The target is an SRPBCC family protein from Actinomycetes. Its binding site combines a largely hydrophobic helical surface with neighboring strands and loops that carry several charged side chains.

Target sequence: MITVEHVAAYPAAPEAVFAVLADLERHPDWQADVLSAHVDGPVRQDATVTQVRKVMGKRAEITLTVAELVPGERLVLRTAPGTRPGVTQRYTVTADGPGSRVEFRLELDGVPKLAEHLVRAQLGKQVPLLFDRLGALVAAR

The starting design is a 63-residue minibinder: SEEEKEEELEKLFNELQEINENADEMSDEEVDRKQEEIKRKMARVFPNGEELFIVMELVLAFV

The two are predicted to dock like this:
């Protein structure tokens, strides 16, 4: 299993930052490779989000479930069973003075050992860029 | 050797990344041709080359 961690701080209040994270249909606004996202009904534990992602100039559909939701504090998204590699995205939001601290943990399961260091290096390079984009989005609110 | 396999995999992954980064400037046919070439190279070099190709392509979707 590969784990990539990132910590970012934002001037915005924790509830404002979490509201953006939990608005799953807005993920295309800060995740460059997500073209669209759809959730049937309210965002809650066990809800599903269907994402269309861009890869190689083409569209791939990926389904995630809300594995955990603690309003204002934690959101965990996980790929549907049978997806390879299995992907889990864990967000934790806490107060940092008047602003916010976001801890992110990306977990990949089912990556062959030969590829592990390459995949870790790629994701370690790209994940901070997502949180820079999130910062810009939250600042515009 | 294991080191040689890792170096070849890194080269092929860098080629996939380059296609991914430039795909909007390429025709679909050109992208398909380049992807298939990389897939064939992985299948020749690695016993689990098709699995490697699928995993590495999906990883690029999550960045």
């Amino acid at each position: 299993m590969i784990t990539v961690e990132h910590v970012a701080a934002y001037p915005a209040a924790p509830e404002a930052v979490f509201a953006v994270l939990a608005d799953l249909e807005r993920h295309p606004d800060w995740q460059a490779d997500v073209l669209s996202a759809h959730v049937d009904g309210p965002v809650r534990q066990d809800a599903t989000v269907t994402q269309v992602r861009k890869v190689m100039g083409k569209r791939a559909e990926i389904t995630l479930t809300v594995a955990e939701l603690v309003p204002g504090e934690r959101l965990v998204l996980r790929t549907a069973p049978g997806t390879r590699p299995g992907v889990t995205q864990r967000y934790t939001v806490t107060a940092d003075g008047p602003g916010s601290r976001v801890e992110f943990r990306l977990e990949l399961d089912g990556v062959p050992k030969l590829a592990e260091h390459l995949v870790r290096a790629q994701l370690g390079k790209q994940v901070p860029l997502l949180f820079d984009r999130l910062g810009a989005l939250v600042a515009a609110r | 050797s294991e080191e040689e396999k890792e170096e070849e995999l890194e080269k092929l992954f860098n080629e996939l990344q380059e296609i991914n980064e430039n795909a909007d400037e390429m025709s679909d046919e050109e992208v398909d041709r380049k992807q298939e070439e990389i897939k064939r190279k992985m299948a020749r070099v690695f016993p689990n080359g098709e699995e490697l190709f699928i995993v590495m392509e999906l990883v690029l979707a999550f960045v």

The binder's first helix lies along target L114, L118 and Q122, all three of its helices surround target M56, and its C-terminal end reaches target R53. Residues belong to the binder unless marked as the target's. All structures and outcomes here are computed, not measured. Each variant is made from the template, meaning the best design so far, and compared with it.

Q: If F13A and A61V were the only differences from the template, would binding remain the same?

A: No, it is predicted to decrease. In helix 1, F13 spans target L118 and Q122, while alanine reaches only the leucine. At the end of helix 3, V61 keeps the backbone hydrogen bond to target R53 and adds contact with target I62. Losing the aromatic ring or crowding position 61 could each be responsible.

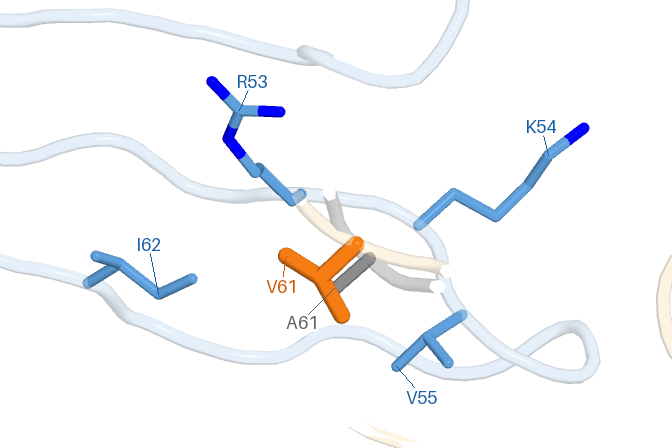
A61V beside target R53, V55 and I62, with the old side chain gray, the new one orange and target residues blue. Only one of the repeated predictions is pictured each time, with dashes for its possible hydrogen bonds; a bond that most other predictions lack is treated as absent in the text.

Q: With A61S and V63Q, is binding to the target tightened or loosened?

A: Tightened, by the look of the prediction. S61 keeps the backbone hydrogen bond to target R53 and now rests against that residue. The terminal Q63 stays against target Q126 and adds a backbone hydrogen bond to target D33, while F62 shifts from target I62 to L106. Polar residues may suit this charged edge, though neither mutation can be credited alone. Both enter the template.

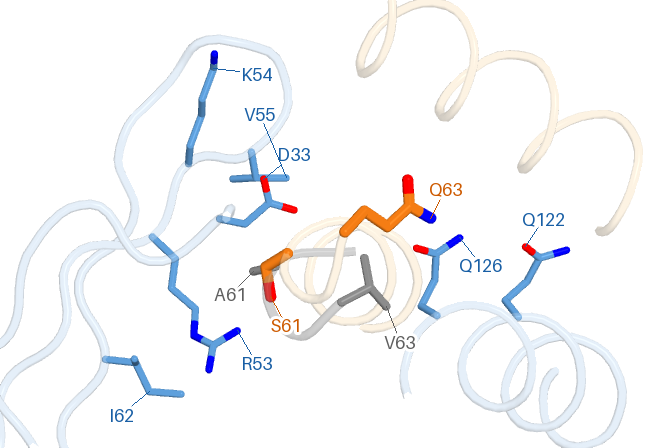
V63Q and A61S with target D33, R53, V55 and Q126.

Q: Does the variant with E10K and N20D gain or lose affinity?

A: Neither; predicted affinity is about the same, so the template stays. In helix 1, K10 largely lets go of target L118, suggesting that this contact matters little. D20 preserves the asparagine's hold on target M56, including a hydrogen bond to its backbone.

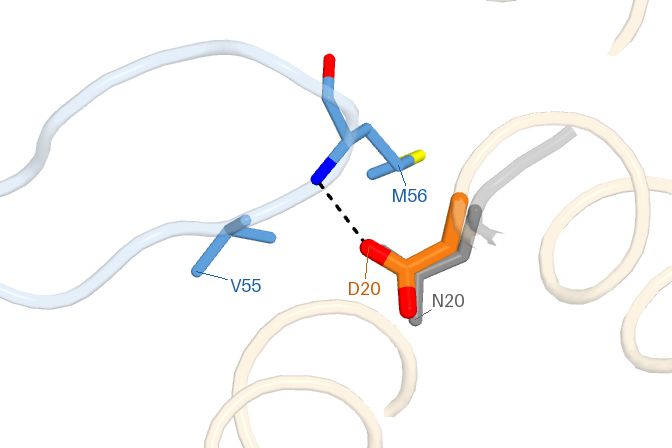
N20D next to target V55 and M56.

Q: Would dropping the variant with E10P and F62L mean missing a better binder?

A: No, modelled binding declines. P10 only grazes target L118, and proline tends to disrupt a helix. In the tail, F62 bridges target L106 and L123, but the smaller leucine reaches only the latter. A disturbed helix and a less well filled hydrophobic patch are both plausible causes.

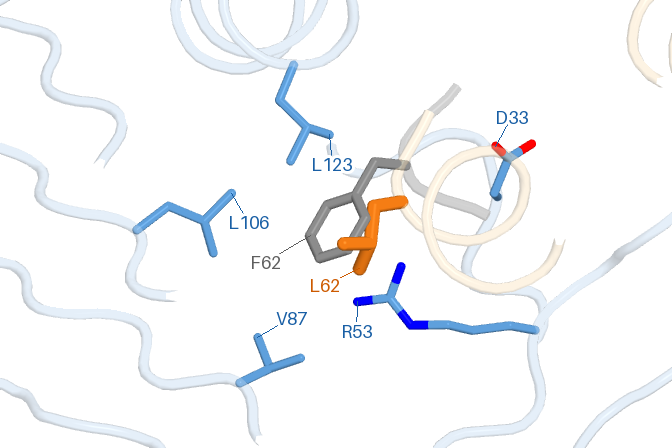
F62L among target R53, V87, L106 and L123.

Q: If the template carried E6I and E10K, would binding remain the same?

A: Yes, it is expected to stay about level. I6 touches target L114 and K10 touches target L118, as the glutamates do. These helix 1 positions seem to need no negative charge, perhaps because a side chain's carbon atoms are enough to meet a leucine.

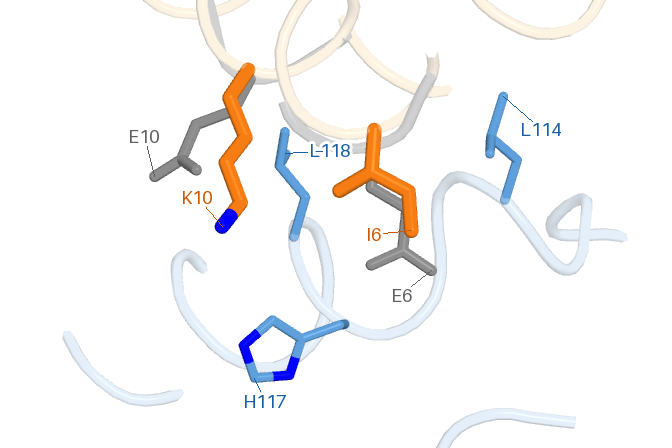
E6I and E10K alongside target L114, H117 and L118.

Q: Do E51R and V55Q tighten or loosen binding?

A: They loosen it, according to the prediction. In helix 3, E51 lies against target P112, whereas arginine brings a positive charge close to target R84. Q55 forms a hydrogen bond to the backbone of target G110 but gives up valine's contact with target V111. Charge repulsion, or a polar group on a nonpolar surface, may outweigh the new bond.

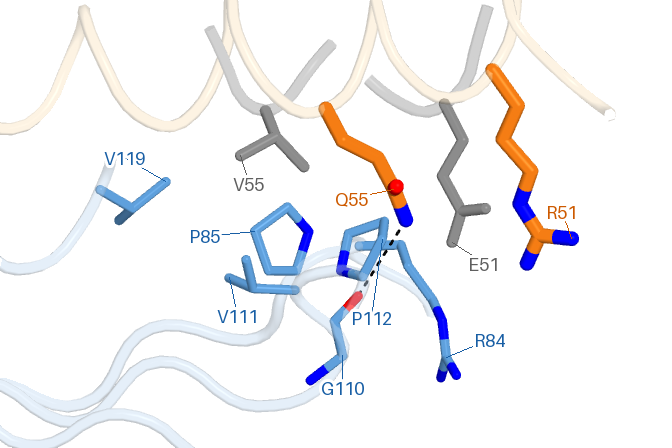
V55Q and E51R with target R84, P85, G110, V111 and P112.

Q: Is affinity gained or lost with E2A and E51K?

A: Neither; computed affinity hardly moves. Position 2, near the start of helix 1, only brushes target L114 with either side chain. K51 keeps the contact with target P112, so a positive charge here is not necessarily harmful, and charge alone is unlikely to explain the preceding result.

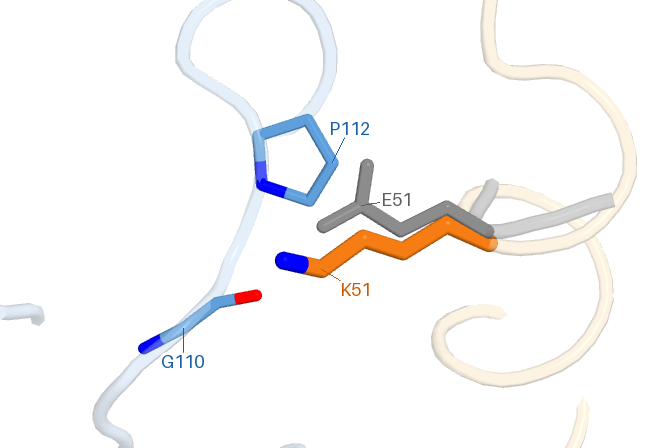
E51K near target G110 and P112.

Q: Would passing over K5R with E10M mean missing a better binder?

A: No, this variant is predicted to bind about the same. R5 draws away from target L114, while M10 takes over glutamate's contact with target L118. A few other contacts lapse, including that of E6 with target L114, so the early part of helix 1 appears forgiving.

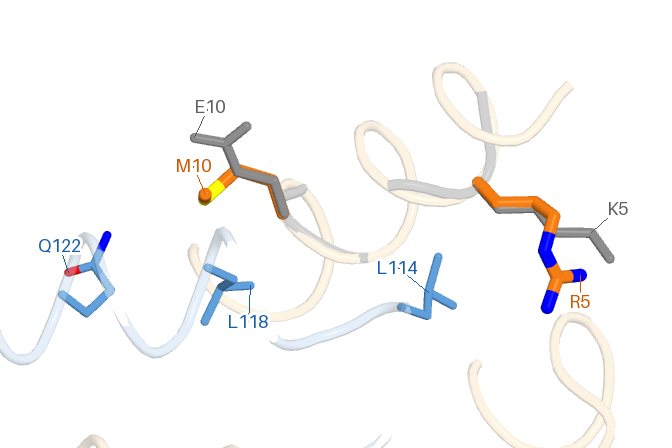
E10M and K5R beside target L114, L118 and Q122.

Q: If L52M and S61K were the only changes, would binding hold steady?

A: No, it is predicted to fall. In helix 3, M52 keeps target P112 and also reaches target L114. K61 retains the backbone bond to target R53 and adds contacts with target V55 and I62, but Q35 loses its hydrogen bond to target K58. A long, positive side chain beside an arginine may be unfavorable despite the extra contact.

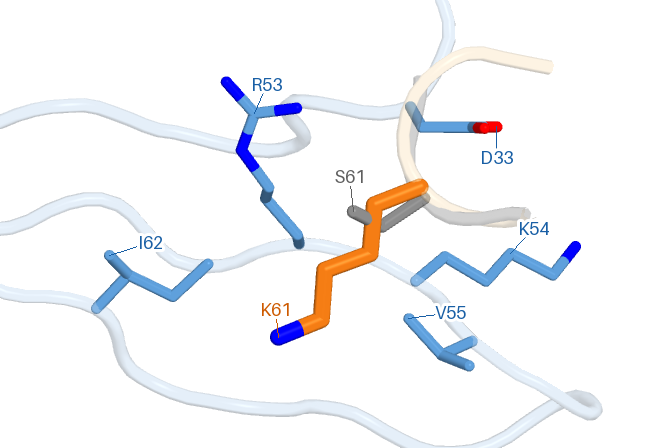
S61K amid target R53, K54, V55 and I62.

Q: With S61Q and Q63L, is binding tighter or looser?

A: Looser, as modelled. Q61 keeps its backbone bond to target R53 but now leans on target V55. L63 still meets target Q126, yet the bond to target D33 disappears, and F62 leaves target L106. The pair seems to unsettle the tail.

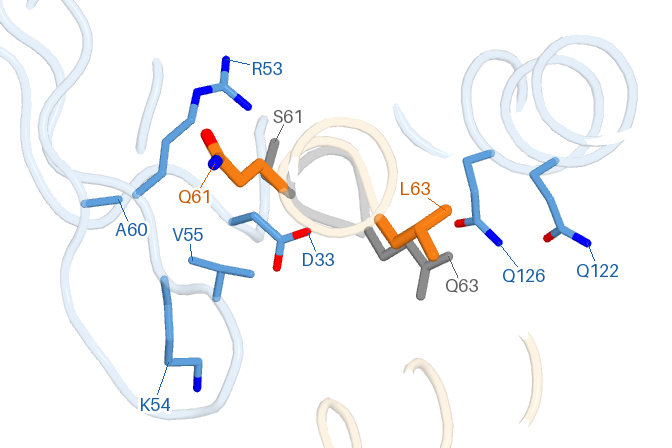
S61Q and Q63L with target D33, R53, V55 and Q126.

Q: Does the variant with Q35L and M56F gain or lose affinity?

A: It gains predicted affinity. In helix 2, L35 gives up glutamine's hydrogen bond to target K58 but offers target M56 a nonpolar neighbor. In helix 3, the binder's own residue 56 trades methionine's contact with target L118 for phenylalanine's with target A115. Elsewhere, Q17 bonds to target Q122, and the Q63 backbone pairs with that of target A32. Better hydrophobic fit at either position could explain the gain. Both mutations join A61S and V63Q in the template.

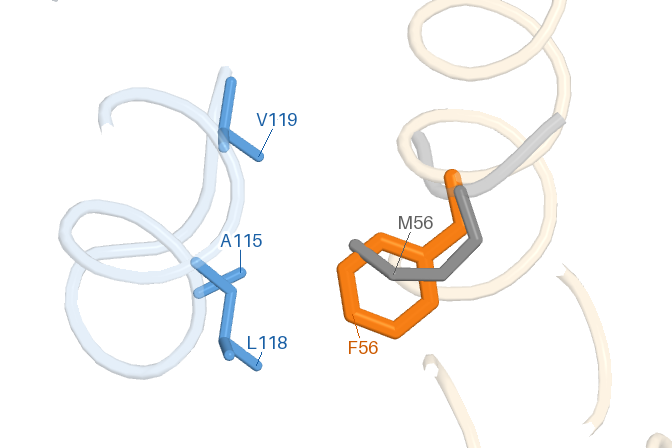
Binder M56F facing target A115, L118 and V119.

Q: Would leaving out the variant with L9M and Q63S cost us a better binder?

A: No, computed binding declines. M9 meets target L114, A115 and L118, just as leucine does. S63 bonds to target D33 and R133, but loses the backbone pairing with the former and the contact with target Q126. E51 and L52 also leave target P112. Serine may be too short to seat the tail as glutamine does, though M9 could contribute.

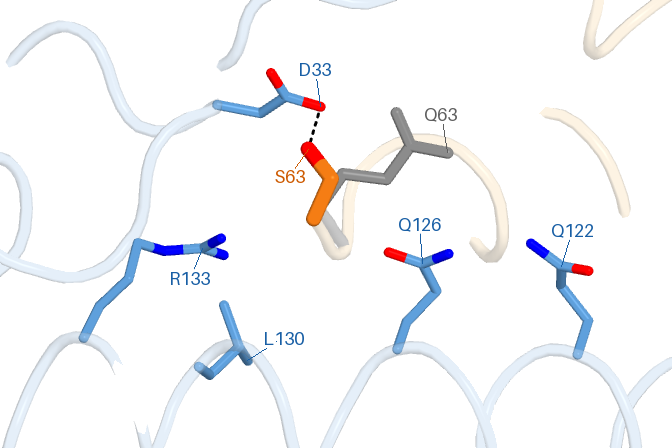
Q63S near target D33, Q126, L130 and R133.

Q: If only L9F and F13H were introduced, would binding remain the same?

A: No, it is predicted to decrease sharply. F9 still meets target L114, A115 and L118, and H13 touches target L118 as well as Q122. However, other helix 1 contacts disappear, including the Q17 hydrogen bond to target Q122 and I19 against target M56. Extra bulk at 9 or a more polar ring at 13 may shift the helix.

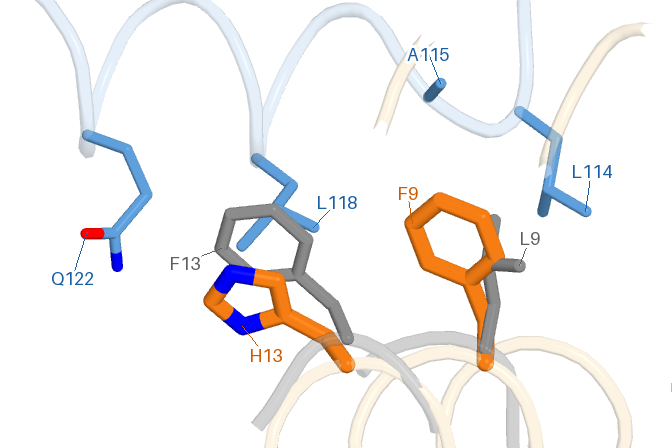
L9F and F13H against target L114, A115, L118 and Q122.

Q: With L16I and E57A, is binding tightened or loosened?

A: Seemingly neither, in the prediction. I16 preserves leucine's contact from helix 1 to target M56. In helix 3, A57 scarcely reaches target V55 and M56, which glutamate touches, while V59 and F62 gain backbone hydrogen bonds to target Q126. Gains and losses may cancel, and the template stays.

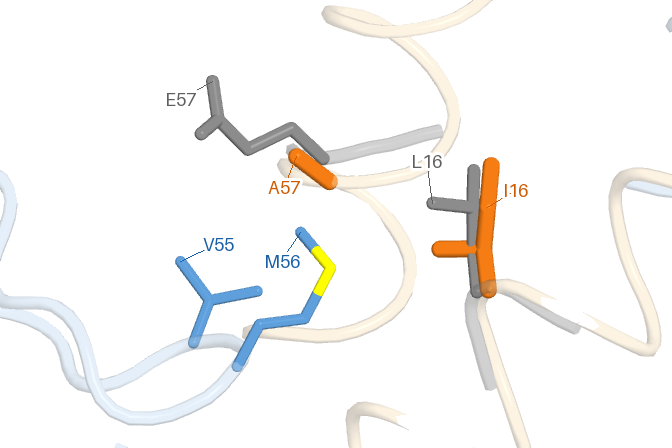
E57A and L16I around target V55 and M56.

Q: Do E10Y and S61E raise or lower affinity?

A: They lower predicted affinity. Y10 stays against target L118, and E61 replaces the backbone bond to target R53 with a salt bridge. Meanwhile, Q17 loses its bond to target Q122, and F56 moves from target A115 to L118. Complementary charge apparently cannot make up for the altered fit.

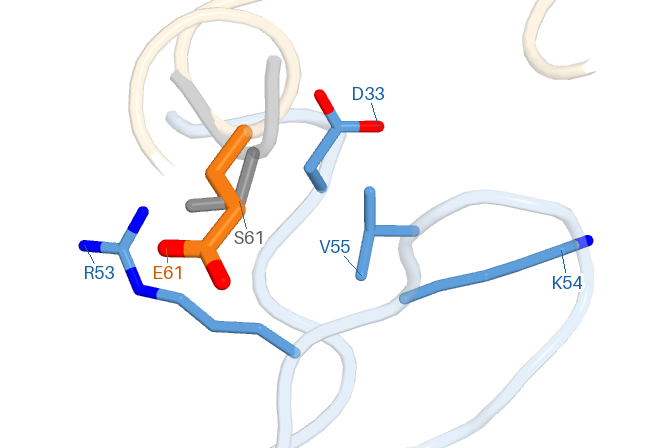
S61E beside target D33, R53, K54 and V55.

Q: Would setting aside S61V with F62M mean missing a better binder?

A: No, modelled binding declines steeply. V61 touches target V55 but loses the backbone bond to target R53, and Q17 loses its bond to target Q122. M62 reaches target L106 and L123, as phenylalanine does. A branched residue at 61 or the missing ring at 62 could be at fault, and every variant with either feature fares worse.

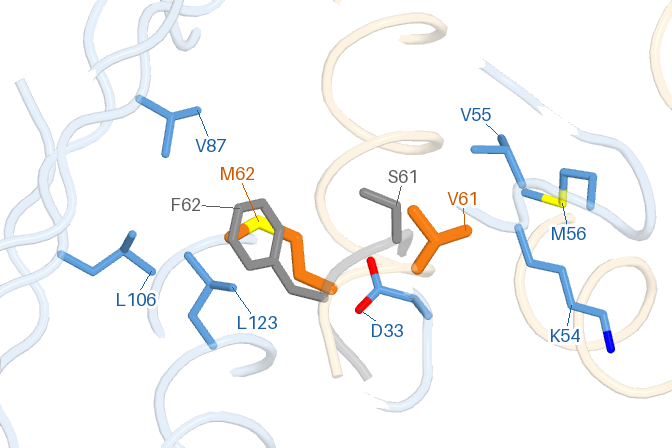
F62M and S61V with target V55, L106 and L123.

The best design overall carries Q35L, M56F, A61S and V63Q. It is predicted to bind far better than the starting design, and its interface is modelled with confidence.

Final sequence: SEEEKEEELEKLFNELQEINENADEMSDEEVDRKLEEIKRKMARVFPNGEELFIVFELVLSFQ

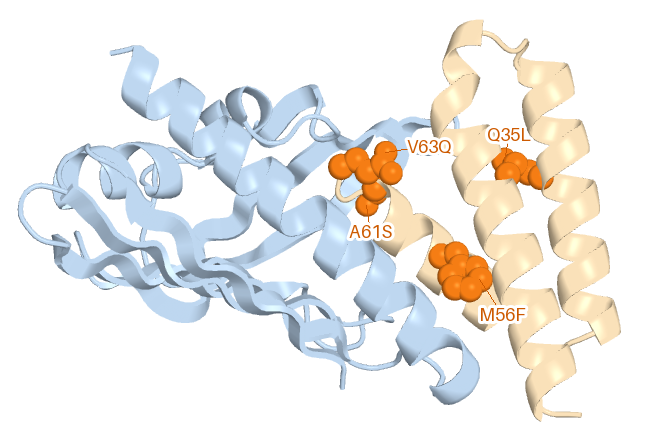
The final complex, with the target pale blue, the binder pale orange and side chains that differ from the start as orange spheres.

The predictions favor a binder with a hydrophobic center and a polar edge. L9, F13 and F56 cover the target helix from L114 to Q122, supported by a hydrogen bond from Q17. Aliphatic residues at 16, 19 and 35 surround target M56, whose backbone bonds to asparagine or aspartate at 20. At the C-terminal end, the favored arrangement is a small serine at 61 beside target R53, an aromatic ring at 62 against target L106 and L123, and glutamine at 63, its backbone paired with target A32 and D33.

Positions 2, 5, 6 and 10 appear fairly tolerant. The predictions argue against proline at 10, replacing F13 or F62, residues larger than serine at 61, and arginine at 51 combined with glutamine at 55. Because the mutations all come in pairs, each single-position preference remains an inference.